# Reviewing a minibinder interface with the ribosomal silencing factor RsfS

This site on RsfS, from the Bacteroidota/Chlorobiota group, mixes exposed aromatic and aliphatic side chains with charges of both signs. A binder must cover the greasy surface while accommodating polar groups that would otherwise face water.

Target sequence: MTNINQPAKQQFEHAFSGDSPDSKQIVELVTEALASKKGKDITVLDVSELTTLTDYFVVCHGTSDVQIKALADAVEEDLREKSGERVWKKEGLQGRAWVILDFVNIVVHIMSKEKREYYGIERMWNDAKVTHIAEEETE

The starting binder has 72 residues in three helices: NAELERRADLIVDALAIAAYNVRKAIGIDPAALEKFRSFIRRRLREFDELAKVYSGISEEDRRLVREFRRLV

The predicted pose of the binder on its target:
Amino acid sequence: MTNINQPAKQQFEHAFSGDSPDSKQIVELVTEALASKKGKDITVLDVSELTTLTDYFVVCHGTSDVQIKALADAVEEDLREKSGERVWKKEGLQGRAWVILDFVNIVVHIMSKEKREYYGIERMWNDAKVTHIAEEETE
Amino acid sequence: NAELERRADLIVDALAIAAYNVRKAIGIDPAALEKFRSFIRRRLREFDELAKVYSGISEEDRRLVREFRRLV
């Protein structure tokens, strides 16, 4: 049965004809940066058809304050180095286990697992098109 | 009480995260704005109930909550 999420072997055929791929390219850089620091349950919410607030929320959790900082730093550094994108606003409190990185059309939320579950941005945007980024089973 | 402190931290942090999104949504998307404001109102009610039984909430957190209350 076909669905919107095609099998992995038939990825992004012709997806970008006539469109600017900039936001999707930036999302890929964000998810790669998060994966490089072992971010957990990296999830992309495509809200571009639901709101003008932003195009994508990218959400993941970390297992410690140190890792959450490393995740945020990796995203900010990698996007600057690889695309020239600079974070527009960064929000978070030292030691509170959450960070927001706002790239205007992409908003990244990095939190502890407990705060992610309590805040529930995924439930808040349950009509979004969702992509889960594969990770190792042991982490 | 460690459990009450943990609950206070969860509420205040969720409010702060939602407050960021409220401020982003003002003037841009009224439906998104109301989604985050409804979330904040629910969490403020939880904070108020917690504050009745837990005096250990820091003055800094109480001040932040007063700021968040102005967003709704």

All structures and binding changes described here are computational predictions, not experimental observations. Each mutant is built on and compared with the template, the best design at that point. Mutated positions always belong to the binder.

## The binder's loop and the flanks of the site

The first mutant combines D to Y at position 29, in the loop, with R to N at position 43, in helix 2. D29 hydrogen-bonds to target T51 and the T52 backbone, and R43 to target Y118. Computationally, this binder compares very unfavorably with the template. No reliable bound arrangement emerges, so the loss of two polar anchors is only a possible explanation.

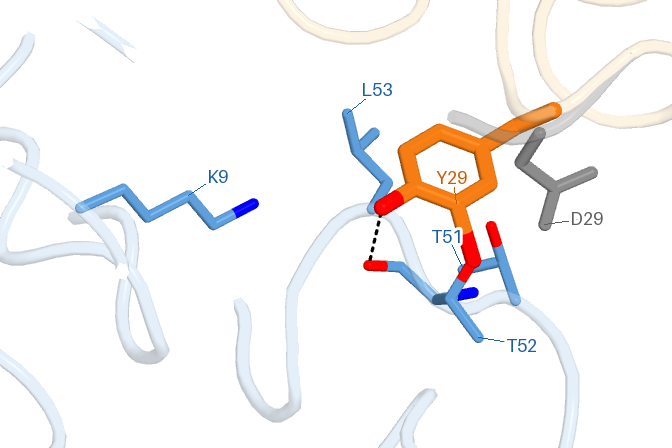
D to Y at position 29 near target K9, T51, T52 and L53, with the old side chain gray, the new one orange and target residues blue. In every panel, a dashed line is a polar contact in that particular model; the text counts only contacts that most of the models share.

## Helix 1 across the target's strands and helices

L to Y at position 10 comes with A to M at position 16. L10 lies against target E114, K115 and Y118, and A16 against target W98. As modeled, the pair appears to impair binding severely. Y10 keeps the same neighbors, but M16 meets target L93 instead, and binder D13 loses its hydrogen bond to target W98. The added bulk may unseat helix 1.

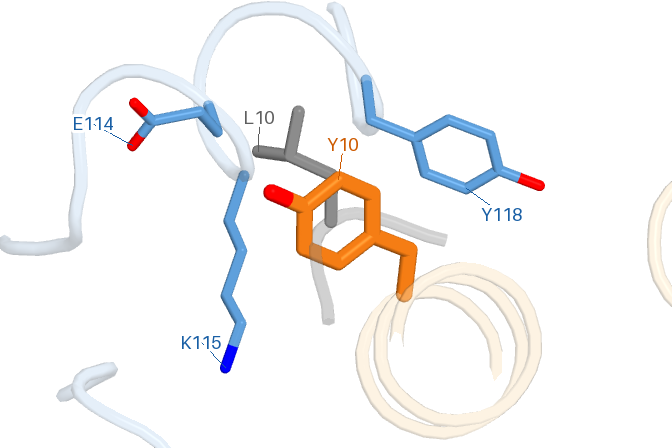
L to Y at position 10, with target E114, K115 and Y118.

A to Y at position 18 is paired with N to I at position 21. A18 grazes target Y119, to which N21 hydrogen-bonds. Predicted affinity comes out far behind the template's. Y18 reaches target M124 and the Y119 backbone, while I21 hardly engages the target. An unreplaced contact at 21, crowding at 18, or both could be responsible.

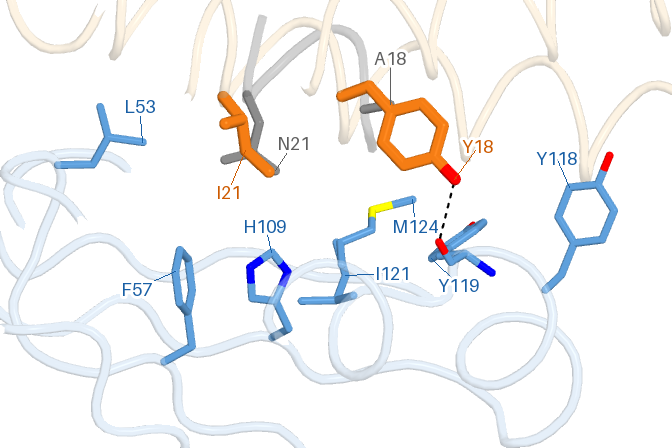
N to I at position 21 and A to Y at position 18, with target L53, Y119, I121 and M124.

The same two residues beside target Y119 now change differently: A to E at position 18 and N to Y at position 21. Predicted recognition of the target is better, and this mutant becomes the template. E18 rests on target Y119, while Y21 lies against target F57 and H109 and hydrogen-bonds to the histidine. Tyrosine plausibly fills a space that asparagine cannot span, though the two mutations are not separated.

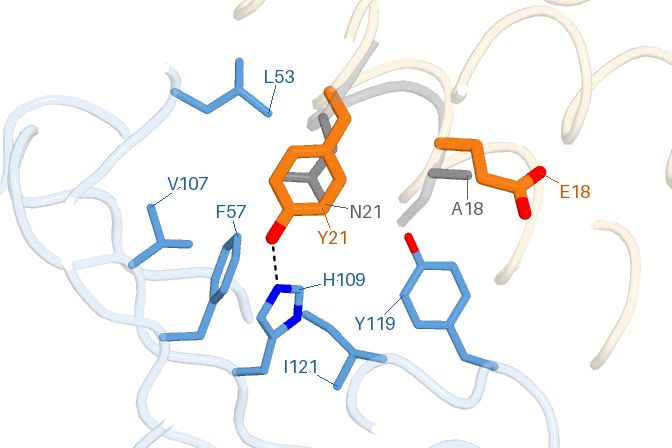
N to Y at position 21 and A to E at position 18, with target F57, H109 and Y119.

Next are I to F at position 17 and A to V at position 25. I17 sits among target W98, I100 and Y119, and A25 just reaches target L53. Carrying both, the binder is expected to bind far worse than the template. F17 keeps those partners and V25 meets L53, but binder D13 loses its hydrogen bond to target W98, and binder A16 its contact there. The rigid ring may be too large for this seat.

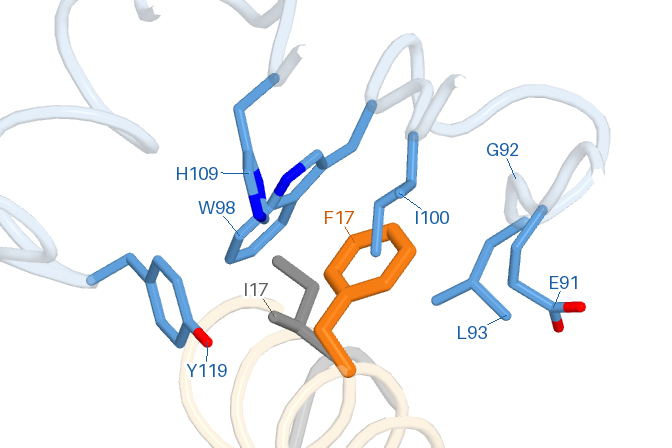
I to F at position 17, with target W98, I100 and Y119.

## The rim and center of the helical face

R to K at position 6, early in helix 1, accompanies A to G at position 32, in helix 2. R6 forms a salt bridge with target E114, and A32 touches target L53. The mutations are predicted to leave the binder about as able to bind, and the template stays. K6 preserves the charge pair, while G32 has no stable partner and nearby backbone hydrogen bonds lapse, suggesting some slack at this edge.

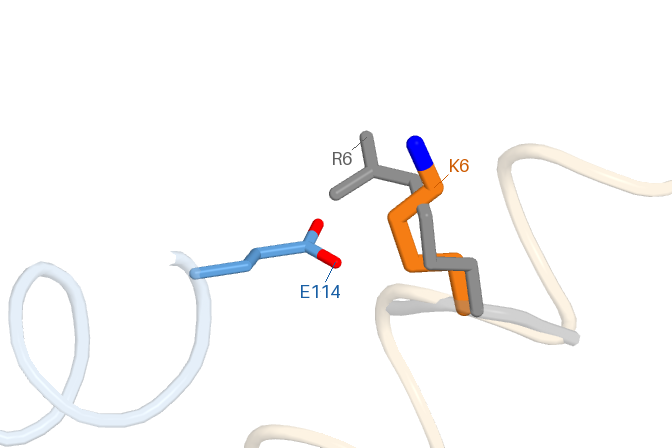
R to K at position 6, with target E114.

L to P at position 10 and I to A at position 17 alter the leucine on target E114, K115 and Y118 and the isoleucine on target W98, I100 and Y119. Computed binding compares very unfavorably with the template's. Of those partners, P10 retains only Y118, and A17 loses I100. Less nonpolar surface is probably buried, and proline, lacking a backbone NH, may also distort the helix.

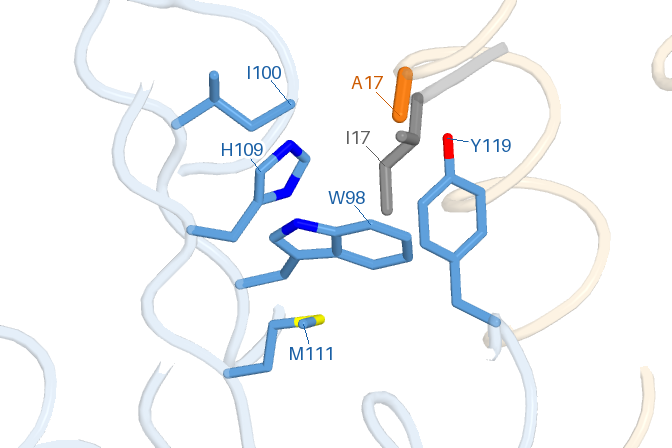
I to A at position 17, with target W98, I100 and Y119.

E to S at position 18 is combined with A to F at position 32. The old residues touch target Y119 and L53, respectively. In the model, this combination appears to impair binding. F32 spreads over target L53, F57 and W125, but binder F36 loses W125 and S18 only brushes Y119. The new ring may displace a neighbor's contact while making its own.

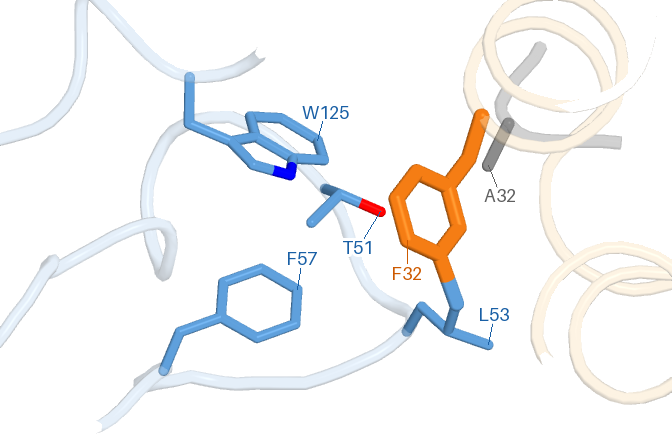
A to F at position 32, with target L53, F57 and W125.

E to S at position 18 recurs with A to G at position 14. E18 contacts target Y119, and A14 target Y118. Computed affinity falls behind the template's. Both new residues merely skim Y119, and binder I17 loses target I100. Glycine removes a methyl group and tends to loosen helices, but the serine shared with the previous mutant could also contribute.

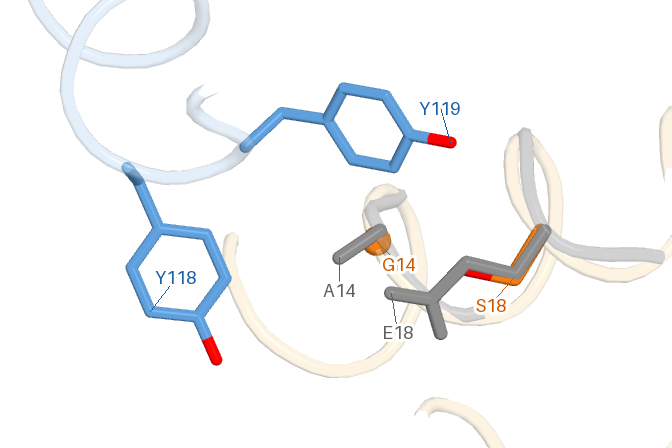
A to G at position 14 and E to S at position 18, with target Y118 and Y119.

L to A at position 10 and I to V at position 17 shorten the side chains facing the target's E114 to Y118 stretch and its W98, I100 and Y119 cluster. Modeled recognition is much poorer. V17 keeps all three partners, but A10 holds only target Y118, and binder D13 and A16 lose interactions with target W98. Position 10 may need more bulk, although a cost from valine cannot be excluded.

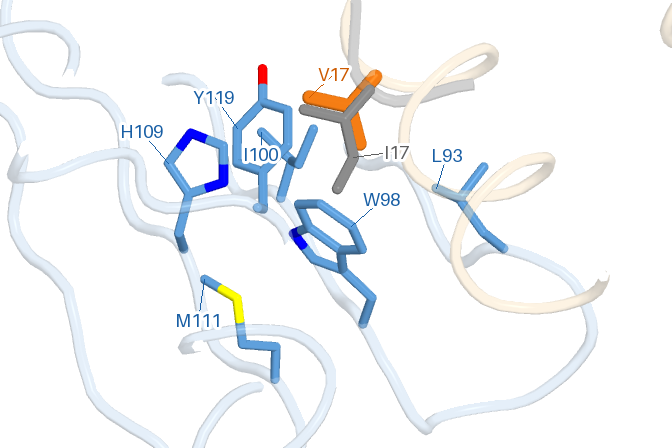
I to V at position 17, with target W98, I100 and Y119.

R to E at position 6 comes with Y to N at position 20. R6 pairs with target E114, while Y20 covers target E91, I100 and D102 and hydrogen-bonds to the aspartate. This binder is predicted to bind far worse than the template. E6 finds no lasting contact, and N20 scarcely reaches target K89 and E91. Repulsion from E114 and loss of the ring's broad coverage are both plausible causes.

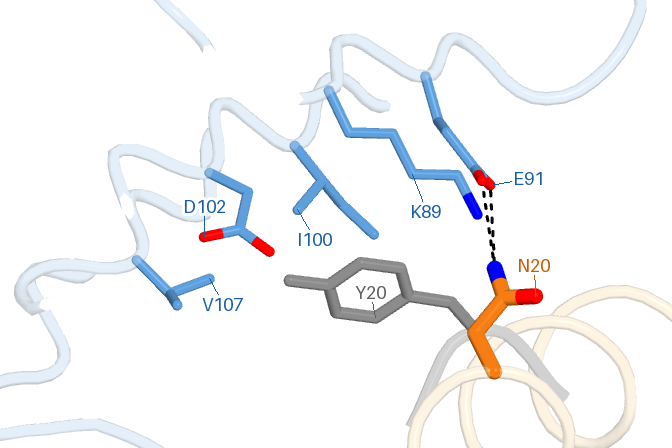
Y to N at position 20, with target K89, E91, I100 and D102.

## Around target L53, M124 and W125

F to Y at position 39, in helix 2, joins L to Y at position 64, in helix 3. F39 rests on target M124, and L64 grazes target L93. The pair is expected to leave binding ability about the same, and the template is retained. Y39 keeps M124 and Y64 settles against L93, an extra contact that seems to add little.

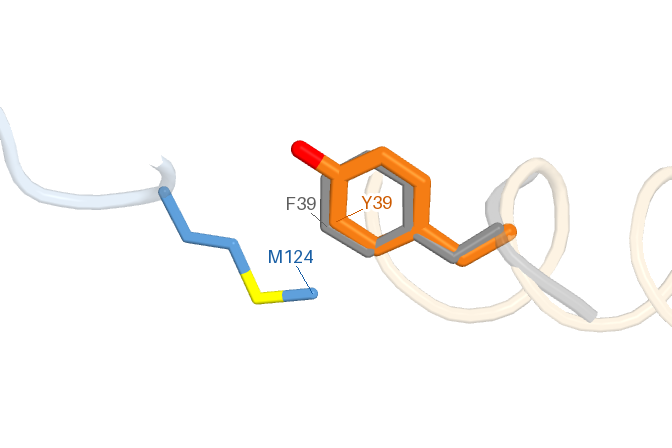
F to Y at position 39, with target M124.

K to Y at position 24, in helix 1, accompanies F to M at position 39. K24 forms a salt bridge with target D102, touches target L53 and hydrogen-bonds to its backbone; F39 contacts target M124. Computationally, the mutant compares very unfavorably with the template. Y24 keeps both L53 interactions and M39 still meets M124, but the salt bridge is gone. The missing charge is a likely cause, perhaps with the lost ring at 39.

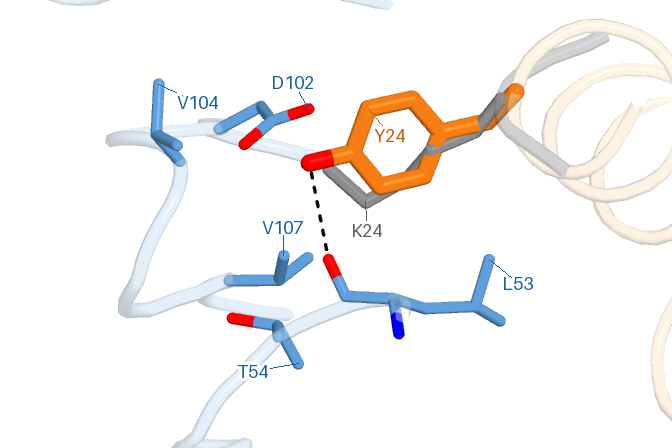
K to Y at position 24, with target L53, D102 and V104.

F to Y at position 36 and F to Y at position 39 add hydroxyls to two helix 2 rings. Both phenylalanines touch target M124, and F36 also touches target W125. The modeled pair appears to enhance binding and is carried forward. Y36 adds contact with target L53 and a hydrogen bond to W125, while Y39 stays on M124. The earlier even result with Y39 points toward Y36, which supplies a polar bond without sacrificing packing, but neither mutation is tested alone.

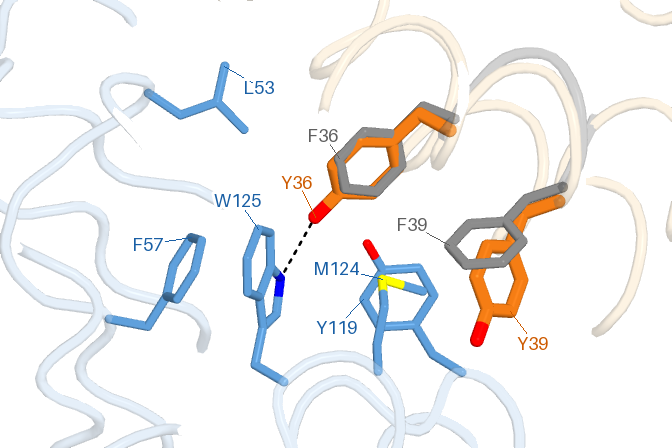
F to Y at positions 36 and 39, with target L53, M124 and W125.

## Helix 1 around target K115, Y118 and Y119

D to S at position 13 is paired with E to A at position 18. D13 forms salt bridges with target R96 and K115 and hydrogen-bonds to target W98; E18 lies on target Y119. Predicted affinity comes out ahead, and both mutations enter the template. S13 hydrogen-bonds to W98 and K115, binder D9 picks up a salt bridge to K115, and A18 makes only glancing contact with Y119. A small polar residue may fit well here while a neighbor supplies the charge, though the alanine's share is unknown.

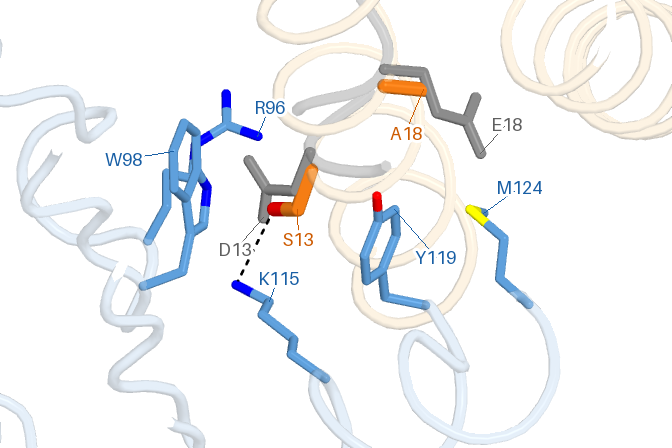
D to S at position 13 and E to A at position 18, with target R96, W98, K115 and Y119.

A to L at position 18 comes with Y to M at position 21. A18 skims target Y119, and Y21 contacts target F57 and hydrogen-bonds to target H109. Predicted recognition is essentially intact, and the template stays. L18 lies against Y119, and M21 against target L53 and F57. Nonpolar packing may compensate for the lost hydrogen bond.

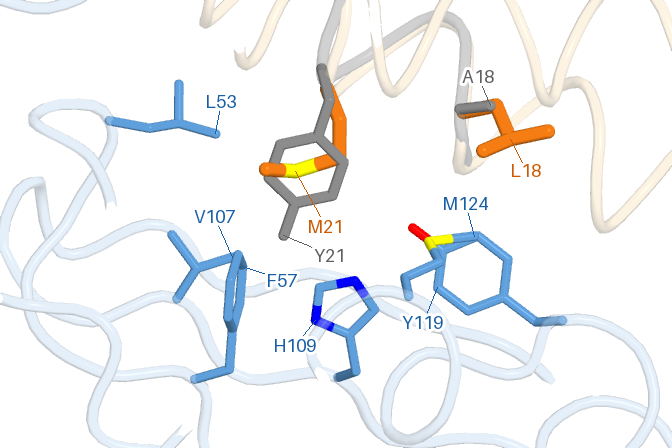
Y to M at position 21 and A to L at position 18, with target L53, F57, H109 and Y119.

L to W at position 10 joins Y to W at position 39. L10 contacts target E114, K115 and Y118, while Y39 touches target M124 and Y119 and hydrogen-bonds to the latter's backbone. With both tryptophans, the binder is computed to bind worse than the template. The packing partners persist, but that hydrogen bond disappears, as does one from binder R43 to the target Y118 backbone. The larger rings may fit this surface less closely.

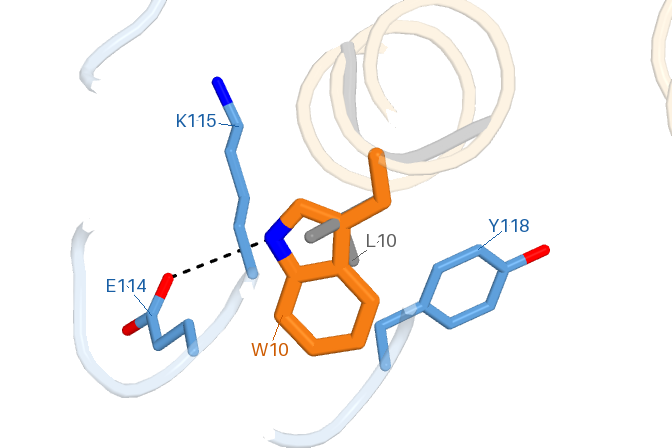
L to W at position 10, with target E114, K115 and Y118.

L to F at position 10 accompanies I to K at position 28, in the loop. L10 sits on target E114, K115 and Y118, and I28 brushes target T52. The mutant is predicted to be about as able to bind as the template, which is kept. F10 preserves leucine's contacts, and K28 remains peripheral. Binder R6 loses its salt bridge to target E114, suggesting that this pair is dispensable.

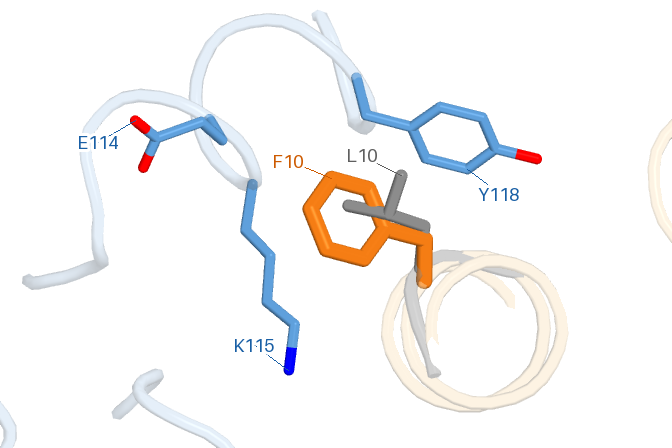
L to F at position 10, with target E114, K115 and Y118.

## The whole interface

The best design is predicted to bind far better than the start. It carries D to S at position 13, N to Y at position 21, and F to Y at positions 36 and 39, with position 18 back at alanine.

Final sequence: NAELERRADLIVSALAIAAYYVRKAIGIDPAALEKYRSYIRRRLREFDELAKVYSGISEEDRRLVREFRRLV

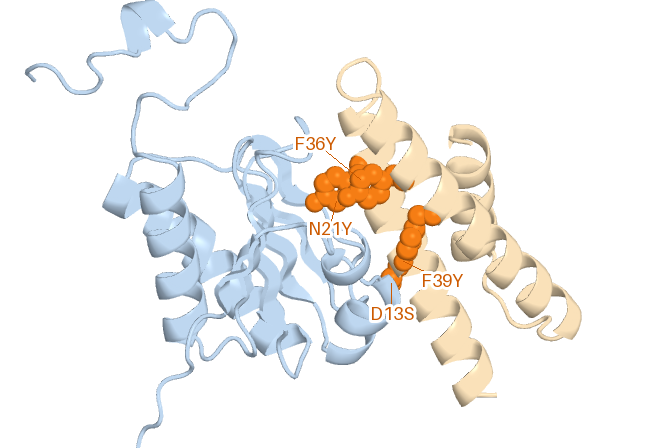
The final complex, with the target pale blue, the binder pale orange and side chains that differ from the start as orange spheres.

The predictions favor a closely fitted nonpolar stripe on helix 1, with L10 and A14 on target Y118, A16 on target W98, and I17 between target W98 and Y119. Position 10 also tolerates phenylalanine. Beside this stripe, they favor tyrosines that both pack and hydrogen-bond: Y20 to target D102, Y21 to target H109, Y36 to target W125 and Y39 to the target Y119 backbone. Methionine serves at 21 when leucine occupies 18. The preferred polar set is a positive K24 facing target D102, a small S13 between target W98 and K115, and an acidic D9 near target R96 and K115, with D29 and R43 holding the flanks.

Because the mutations come in pairs, cautions about single positions remain inferences. The predictions argue against proline, alanine, tyrosine or tryptophan at 10, glycine at 14, resizing I17, and giving up the ring at 20 or the charge at 24. They favor added bulk where it reaches new target surface without unseating the binder's existing hold on target W98 and W125.